# A Histidine and Its Neighbours: Mutating a Minibinder Position by Position

A histidine in a surface loop is the most distinctive residue of this site, and the binder lays two of its helices' side chains against it. The target is bacterial 2-C-methyl-D-erythritol 2,4-cyclodiphosphate synthase, an enzyme of the non-mevalonate route to isoprenoids. The binder is an 86-residue minibinder. Structures and binding verdicts alike are computed here: plausible, but never measured.

Target sequence: MKDIRTGLGYDLHRLEAGRPFILGGIHIPADFGPVGYSDGDALIHAICDAMIGALSLGDIGQHFPDTDPEFKGINSMILLEKTMNLVRKHGYSINNIDSTVILESPRISPYMDPIKESLAGVLGIPADRISVKATTNERVDATGEGRAIAVYTSILLIK

Starting binder sequence: MDEEEVEYLERRFKAVLVILKFYFEGIKDPKEALEFIELDYKGFLDLFNNQPEELKNNEKVKKWYNKVEKLYKKLKRKVEKKIKKQ

Folding the sequences together gives this model.
């Protein structure tokens, strides 16, 4: 039986001076970075959110709550691995991922290839099945003012 | 030994190689480049050291481990020379 499921994920993190900037498991040089209970990797979080949503198992916060000490300061690559195990447990694989990162600064386009390789390594799919795009928010709201990073992710699971 | 576990580690180590090269080539300040190379390398060691002994001793896994070690040592040496010239 061919079973196809779509998932939509979203995550937003405030940016603060002095924090490491981590996106897709890659450290990006910057004077600021996302704030989070974990390492604040908004791209990984949106991907996890999309995967969980596609399985109809709720959202990322239900599976990795910020009230659980196990997840305090956790490397988001571990969350991605756990979520991929859940996808496999339900008999699905990933066909493709499409993410849009909304961010004013730093410029992340030079890091797209290493980001895709990082994600592909955990997910077990070719890097060309992962699309990561960046845009600004035209200086509108917190993301447009450079105070936050937001990520939308669409995913297709197949069985 | 599960072939999927070996293939997983091969993919992860391949990604480490790509990221190490990227930091070396893409970050102009050598002190900053070294910092990010060390972060990536530490993540690689954490990943490898947390695997079962059977996987650590697998010939394909050891081959990729050695590729990462060789590249890391080479890039670290090159970056440290750049730092001394400053």
């Amino acid at each position: 039986m061919k079973d196809i499921r779509t998932g939509l994920g979203y995550d937003l993190h405030r940016l603060e001076a002095g924090r490491p900037f981590i996106l897709g498991g890659i450290h990006i040089p910057a004077d600021f970075g996302p704030v989070g209970y974990s390492d604040g990797d908004a791209l990984i979080h949106a991907i996890c959110d999309a995967m969980i949503g596609a399985l109809s198992l709720g959202d990322i916060g239900q599976h990795f709550p910020d009230t659980d000490p196990e997840f305090k300061g956790i490397n988001s690559m571990i969350l991605l691995e756990k979520t991929m195990n859940l996808v496999r447990k339900h008999g699905y694989s990933i066909n493709n991922i499409d993410s849009t990162v909304i961010l004013e600064s730093p410029r992340i386009s030079p890091y797209m290839d290493p980001i895709k390789e990082s994600l592909a390594g955990v997910l077990g799919i070719p890097a060309d099945r992962i699309s990561v795009k960046a845009t600004t928010n035209e200086r509108v709201d917190a993301t447009g003012e450079g105070r936050a990073i937001a990520v939308y992710t669409s995913i297709l699971l197949i069985k | 030994m599960d072939e999927e576990e070996v293939e997983y580690l091969e993919r992860r180590f391949k990604a480490v190689l790509v990221i190490l090269k990227f930091y070396f080539e893409g970050i102009k300040d050598p002190k900053e480049a070294l910092e990010f190379i060390e972060l990536d390398y530490k993540g690689f060691l954490d990943l490898f050291n947390n695997q079962p002994e059977e996987l650590k001793n697998n010939e394909k896994v050891k081959k990729w481990y050695n590729k990462v070690e060789k590249l890391y040592k080479k890039l670290k040496r090159k970056v440290e020379k750049k730092i001394k010239k400053q």

The histidine is the target's H27, flanked by I26, I28 and P29. In the starting model, the binder's Y23, F36 and L39 all meet it. Binder helix 1 carries most of the interface: Y8, R11 and R12 lie near the target's E81, R88, G121 and V122; A15 and V18 lie against its E117; I19 meets its I26; and F22 meets its P110, Y111 and P114. Binder helix 2 adds E32, F36 and L39 around the histidine loop.

Each candidate below is compared with the incumbent, the best design so far. Try to guess each answer before reading on.

## A to L at position 15

Is the A15 to L candidate predicted to lose affinity for the target?

Yes, affinity is lost in the prediction, and by a large margin, so the starting design remains the incumbent. A15 sits on binder helix 1, where its small side chain packs against the target's E117. With leucine there, the model finds no dependable placement for the binder. Leucine is much larger than alanine, and the likely problem is lack of room.

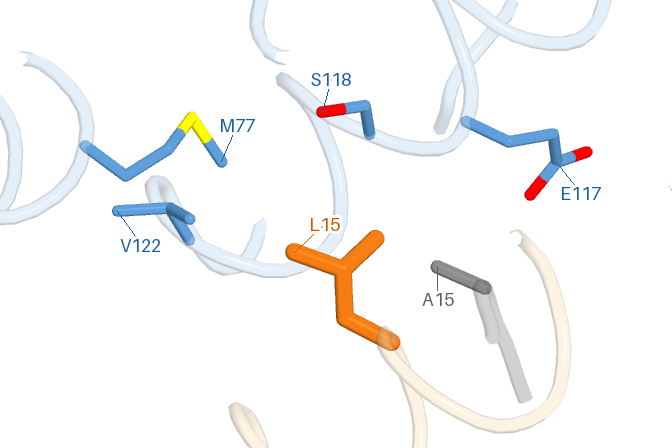
A to L at position 15, with the old side chain in gray, the new one in orange, and the target's M77, E117, S118 and V122 in blue. Dashes in these pictures mark polar contacts in a single prediction; some don't hold up in repeat predictions, and the text doesn't count them.

## E to K at position 59

Is E to K at position 59 an upgrade?

No, more of a sidegrade: predicted binding is about the same, and the incumbent stays. Position 59 is on binder helix 4 and has no steady contact with the target, either as glutamate or as lysine. Even a reversal of charge probably matters little this far from the interface.

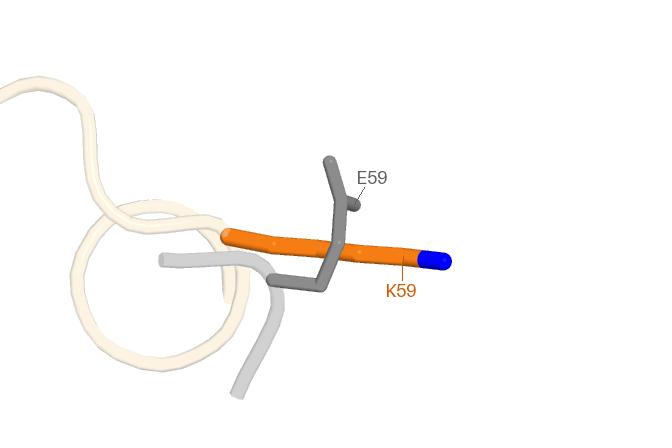
E to K at position 59, where no target residue is close enough to be drawn.

## I to V at position 27

What verdict would you give I to V at position 27 for binding the target?

Favourable; predicted binding goes up by a large margin, and this candidate becomes the incumbent. The residue sits in the loop after binder helix 1 and only grazes the target's P29, before and after the mutation. The visible differences are elsewhere: the binder's I19 now packs on the target's S118, and its Y23 packs on the target's I26 and H27. Valine is slightly smaller than isoleucine, which may let the neighbouring helix settle better, though the contacts don't prove it.

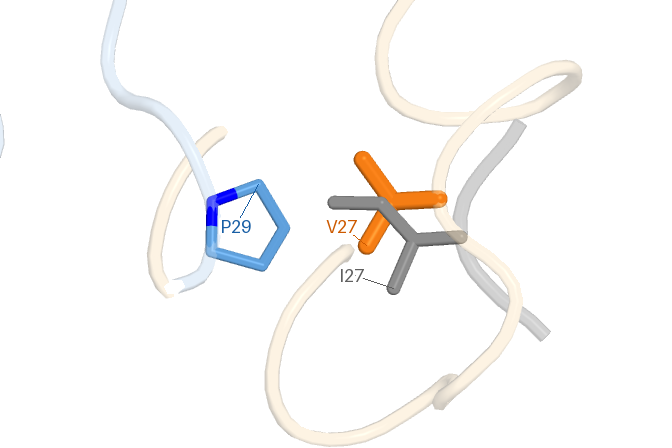
I to V at position 27 of the binder, beside the target's P29.

## F to E at position 36

Is the F36 to E candidate worth pursuing for binding?

No, it is predicted to bind far worse, and the incumbent keeps its phenylalanine. F36, on binder helix 2, packs across the target's H27, I28 and P29. The glutamate version has no pose the model can trust. Swapping a greasy aromatic ring for a negative charge probably forfeits the packing this loop offers.

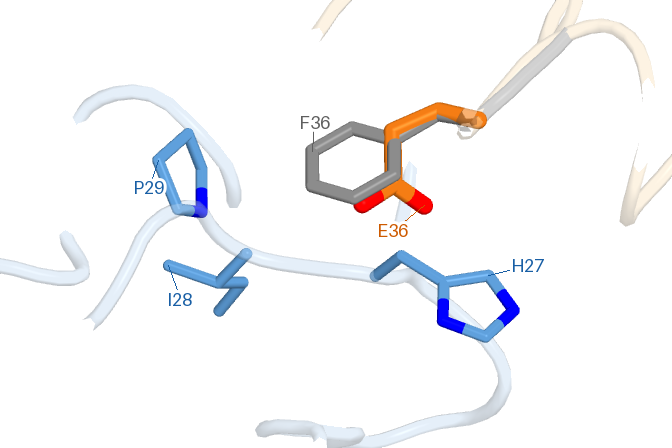
F to E at position 36, laid onto the earlier design's pose, with the target's H27, I28 and P29.

## K to A at position 81

Following K to A at position 81, how does the binder compare with the incumbent in its predicted binding?

It binds comparably in the prediction, so nothing is carried forward. Position 81 lies on binder helix 4 and, like position 59, has no steady target contact with either side chain. With no partner to lose, removing the lysine's charge and length would be expected to change little.

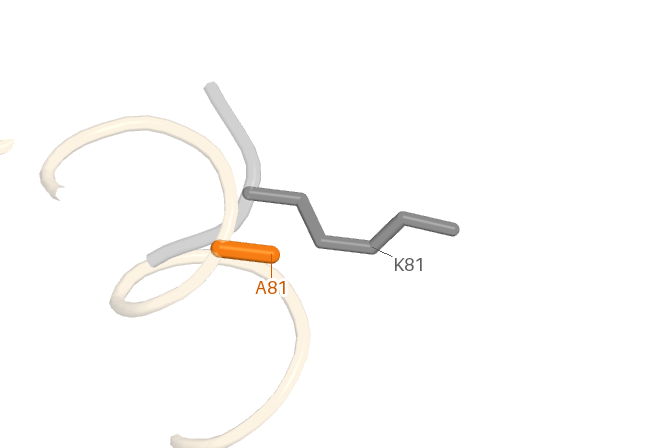
K to A at position 81, where no target residue is close enough to be drawn.

## R to F at position 12

Would the R12 to F candidate bind the target better or worse than the incumbent?

Far worse, by prediction, and the mutation is dropped. R12, on binder helix 1, packs on the target's G121 and V122. Once it is phenylalanine, the modelled complex loses its definition and no new contacts can be read. Phenylalanine can still pack, but it has no positive charge, and that may be what is missed.

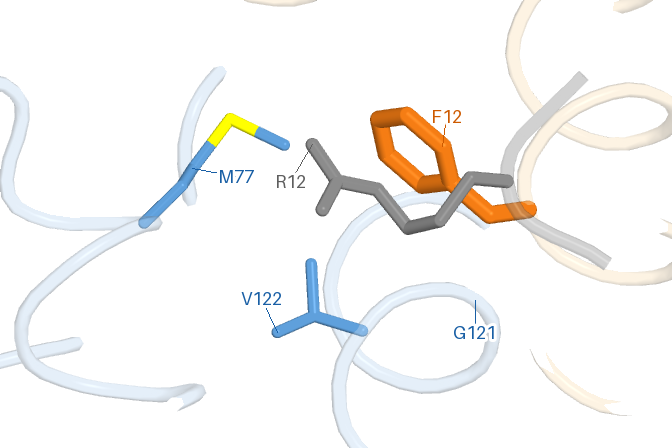
R to F at position 12, with the target's M77, G121 and V122.

## L to K at position 39

Is the L39 to K candidate predicted to lose affinity for the target?

No, it gains affinity in the prediction, a plain step up, and becomes the new incumbent. Position 39 is on binder helix 2, packing on the target's H27. Lysine keeps that same contact, so the contacts don't explain the gain. What lysine adds is a positive charge and a longer, more flexible side chain.

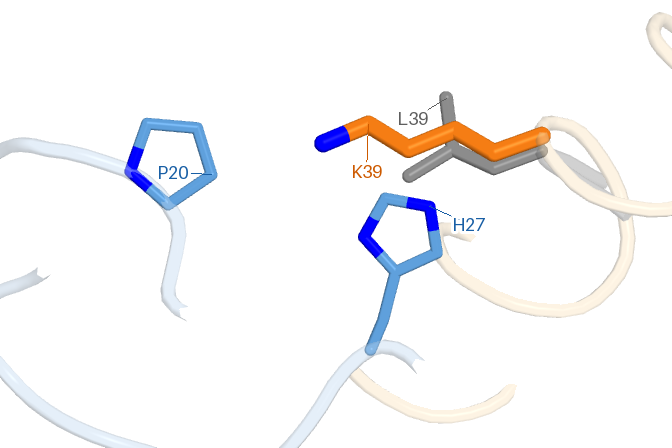
L to K at position 39, with the target's P20 and H27.

## A to Y at position 15

Is A to Y at position 15 an upgrade?

No, a downgrade, and a large one in the prediction; alanine stays. In the incumbent, A15 makes only slight contact with the target's E117. With tyrosine, the model cannot settle on how the two proteins meet. As with leucine here, excess size is the likeliest reason.

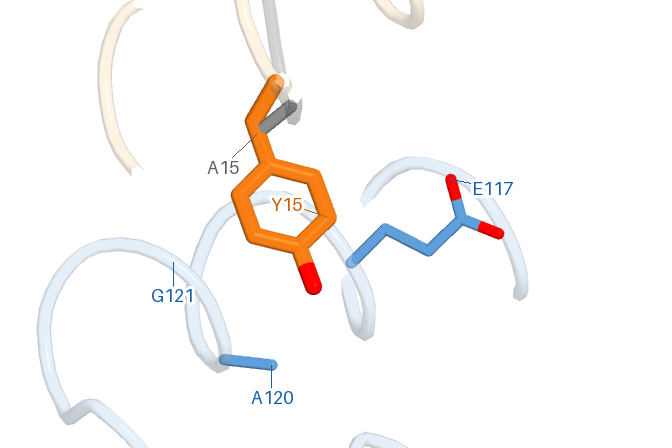
A to Y at position 15, with the target's E117, A120 and G121.

## R to Q at position 12

What verdict would you give R to Q at position 12 for binding the target?

Unfavourable; predicted binding goes down by a large margin, and the incumbent keeps its arginine. R12 packs on the target's G121 and V122, and with glutamine the pose becomes unreliable. Glutamine is polar but uncharged. Since phenylalanine also fails here, the loss of positive charge is a reason that would fit both.

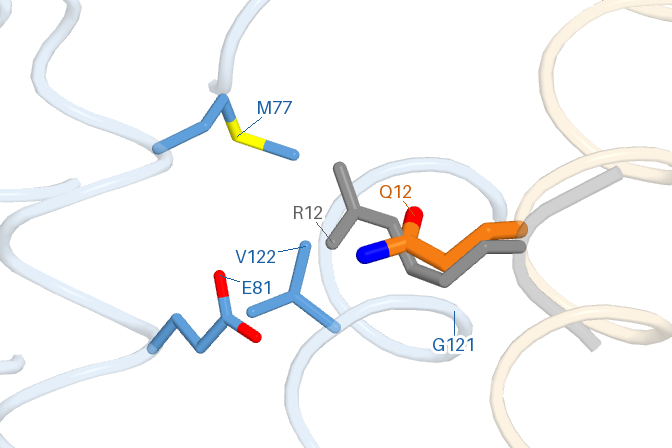
R to Q at position 12, with the target's M77, E81, G121 and V122.

## K to H at position 39

Is the K39 to H candidate worth pursuing for binding?

No, it is predicted to bind far worse, and lysine remains. Histidine still packs on the target's H27, so the local contact survives. Elsewhere, the binder's Y23 loses its packing on the target's I26. That one loss seems small beside the size of the drop, which the contacts don't fully explain.

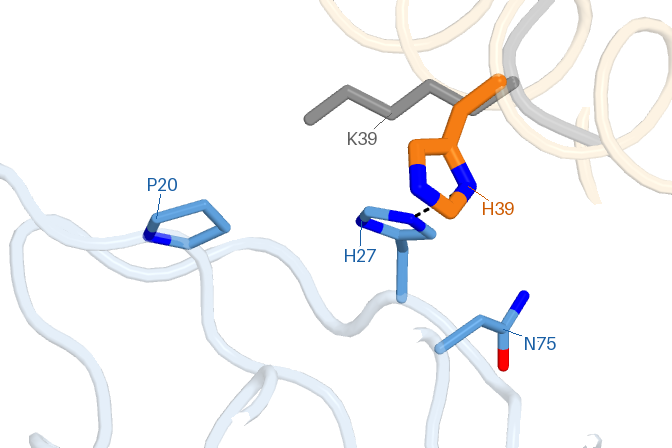
K to H at position 39, with the target's P20, H27 and N75.

## F to P at position 36

Following F to P at position 36, how does the binder compare with the incumbent in its predicted binding?

It binds far worse in the prediction, and the incumbent is unchanged. F36 covers the target's H27, I28 and P29 from within binder helix 2. With proline, no trustworthy arrangement emerges. Proline fits poorly inside a helix and also lacks the aromatic ring, so the helix, the packing or both may suffer.

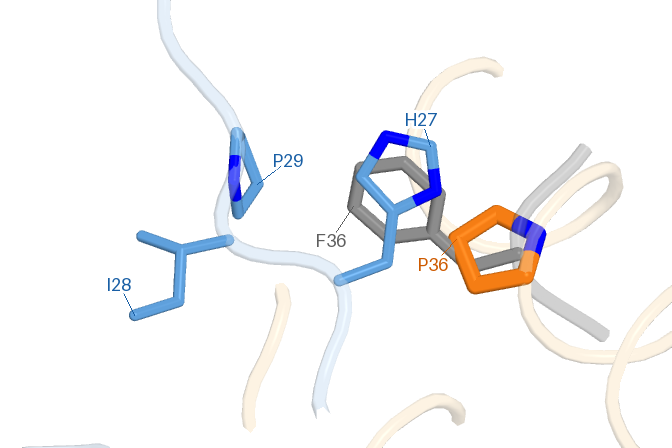
F to P at position 36, with the target's H27, I28 and P29.

## K to Q at position 39

Would the K39 to Q candidate bind the target better or worse than the incumbent?

Far worse, by prediction, so lysine stays again. This is a puzzle, because glutamine still packs on the target's H27 and even gains a hydrogen bond to it. The contacts give no reason for the drop. Glutamine does lack lysine's full positive charge, which may count for more than the added bond.

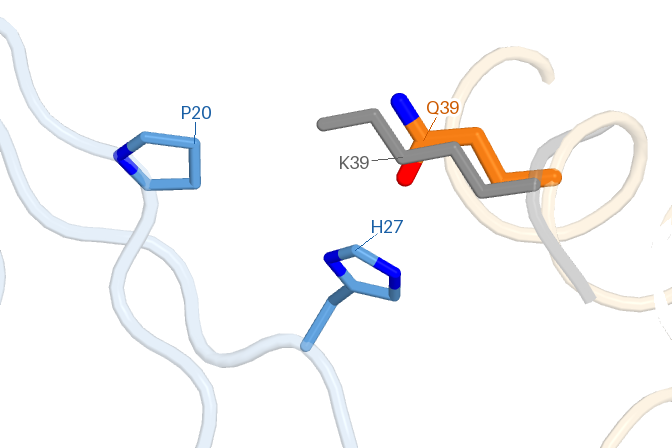
K to Q at position 39, with the target's P20 and H27.

## R to E at position 11

Is the R11 to E candidate predicted to lose affinity for the target?

Yes, affinity is lost in the prediction, and heavily; the incumbent keeps R11. This helix 1 arginine lies close to the target's R88, a pairing of like charges that seems to invite a glutamate. But R11 also hydrogen-bonds to the backbone of the target's G121 and packs on its G124. The glutamate candidate has no well-defined pose, perhaps because the shorter side chain cannot replace those contacts.

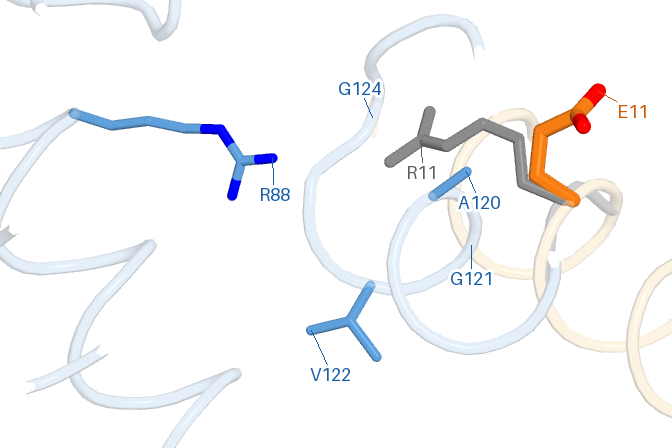
R to E at position 11, laid onto the earlier design's pose, with the target's R88, A120, G121, V122 and G124.

## Y to W at position 8

Is Y to W at position 8 an upgrade?

No, a downgrade, again a large one in the prediction, and tyrosine is retained. Y8, near the start of binder helix 1, hydrogen-bonds to the target's E81 and packs on E81 and V122. Tryptophan leaves the model without a clear binding mode. It is aromatic too, but bulkier, and may not fit in the same space.

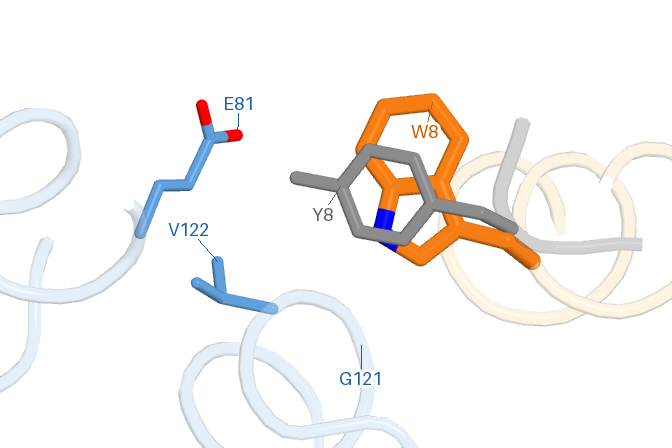
Y to W at position 8, with the target's E81, G121 and V122.

## V to K at position 18

What verdict would you give V to K at position 18 for binding the target?

Favourable; predicted binding goes up plainly, and the lysine joins the incumbent. V18, on binder helix 1, packs on the target's E117. Lysine keeps that packing and adds a salt bridge with the same glutamate. Opposite charges attract, so a positive side chain probably suits this acidic neighbour better than a greasy one.

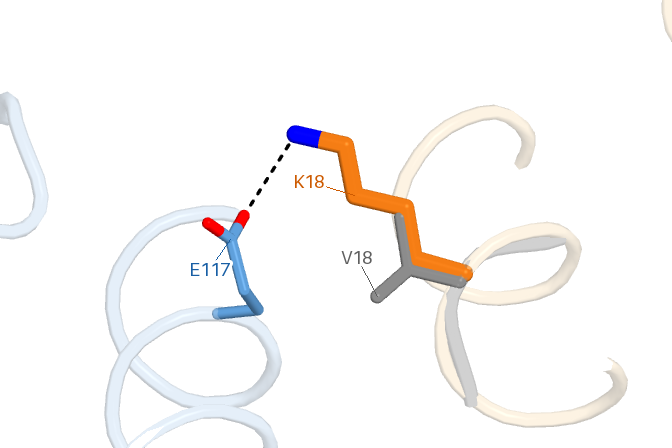
V to K at position 18, with the target's E117.

## F to L at position 22

Is the F22 to L candidate worth pursuing for binding?

No, it is predicted to bind far worse, and phenylalanine stays. F22, on binder helix 1, packs on the target's Y111 and P114. Leucine is also hydrophobic, yet the model no longer places the binder with any certainty. The missing aromatic ring is the probable cause, as it offers a broad, flat surface to those two residues.

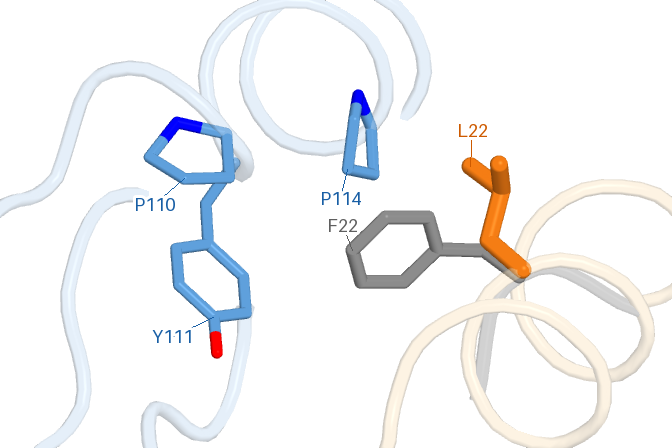
F to L at position 22, laid onto the earlier design's pose, with the target's P110, Y111 and P114.

## A to V at position 15

Following A to V at position 15, how does the binder compare with the incumbent in its predicted binding?

It binds better in the prediction, a plain gain, and becomes the incumbent. Where A15 just touched the target's E117, valine packs on it. The binder's K18 gives up its own packing on E117 but holds its salt bridge there. Valine is smaller than leucine or tyrosine, so it may fill the space without overfilling it.

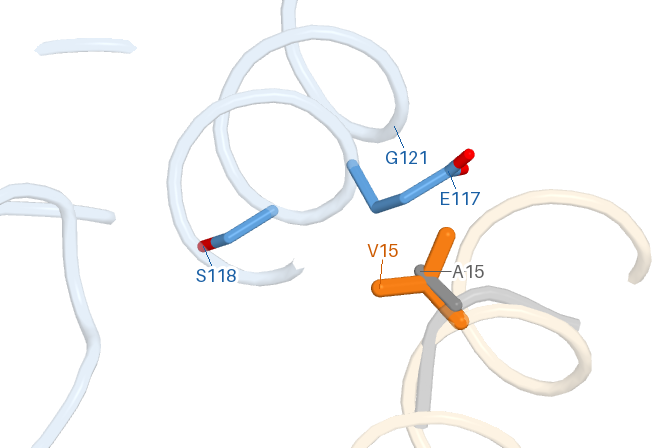
A to V at position 15, with the target's E117, S118 and G121.

## I to M at position 19

Would the I19 to M candidate bind the target better or worse than the incumbent?

Far worse, by prediction, so isoleucine stays. I19, on binder helix 1, packs on the target's I26. With methionine, the model loses its hold on the pose. Both side chains are hydrophobic, so greasiness alone isn't enough; methionine's longer, floppier shape may suit the spot less well.

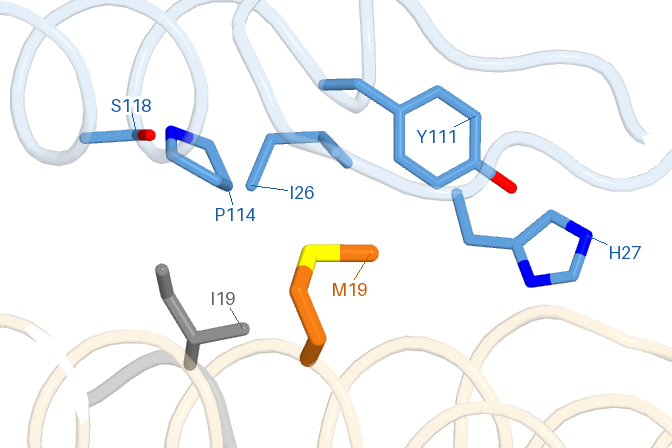
I to M at position 19, with the target's I26, H27, Y111, P114 and S118.

## Where the design ends up

The overall best is the incumbent after A to V at position 15. It carries four mutations from the start: V15, K18, V27 and K39. Its predicted binding is far better than the starting design's, and its modelled interface is confident.

Final binder sequence: MDEEEVEYLERRFKVVLKILKFYFEGVKDPKEALEFIEKDYKGFLDLFNNQPEELKNNEKVKKWYNKVEKLYKKLKRKVEKKIKKQ

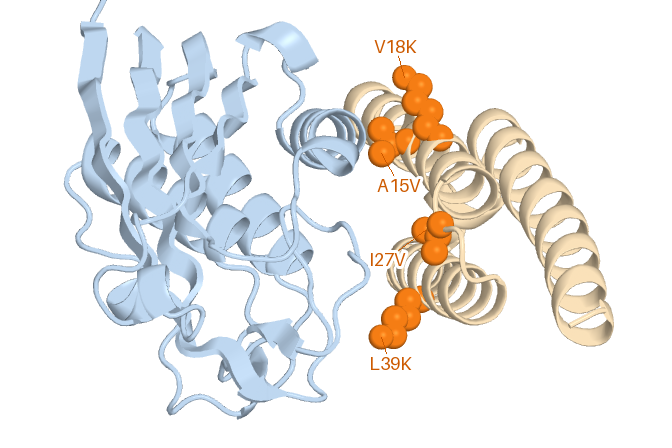
The whole final complex, with the target in pale blue, the binder in pale orange, and the side chains that differ from the start as orange spheres.

## What this target wants from a binder

The predictions favor keeping aromatic rings at two binder positions: F36 over the target's H27, I28 and P29, and F22 against its Y111 and P114. Y8, beside the target's E81 and V122, also looks best left as tyrosine, since even another aromatic fails there. I19, against the target's I26, did not tolerate methionine, the only alternative tried.

Positive charge is favored near the target's acidic residues. K18 pairs with E117, and in the final model R12 forms a salt bridge with E81, which fits the failure of both uncharged replacements. R11 is favored despite the nearby R88, perhaps for its hydrogen bond to the backbone of G121. At position 39, lysine beats leucine, histidine and glutamine, but the contacts at H27 don't show why.

Size matters at position 15, against E117: valine is favored over alanine, while leucine and tyrosine fail. Those two were tried before K18 was in place, so their failure is less certain in the final design. Valine is also favored at loop position 27, probably through its effect on neighbours.

What to avoid, then, is bulk at position 15, a negative charge at positions 11 or 36, and proline within helix 2 at position 36. Positions 59 and 81, away from the target, offer little predicted return for binding.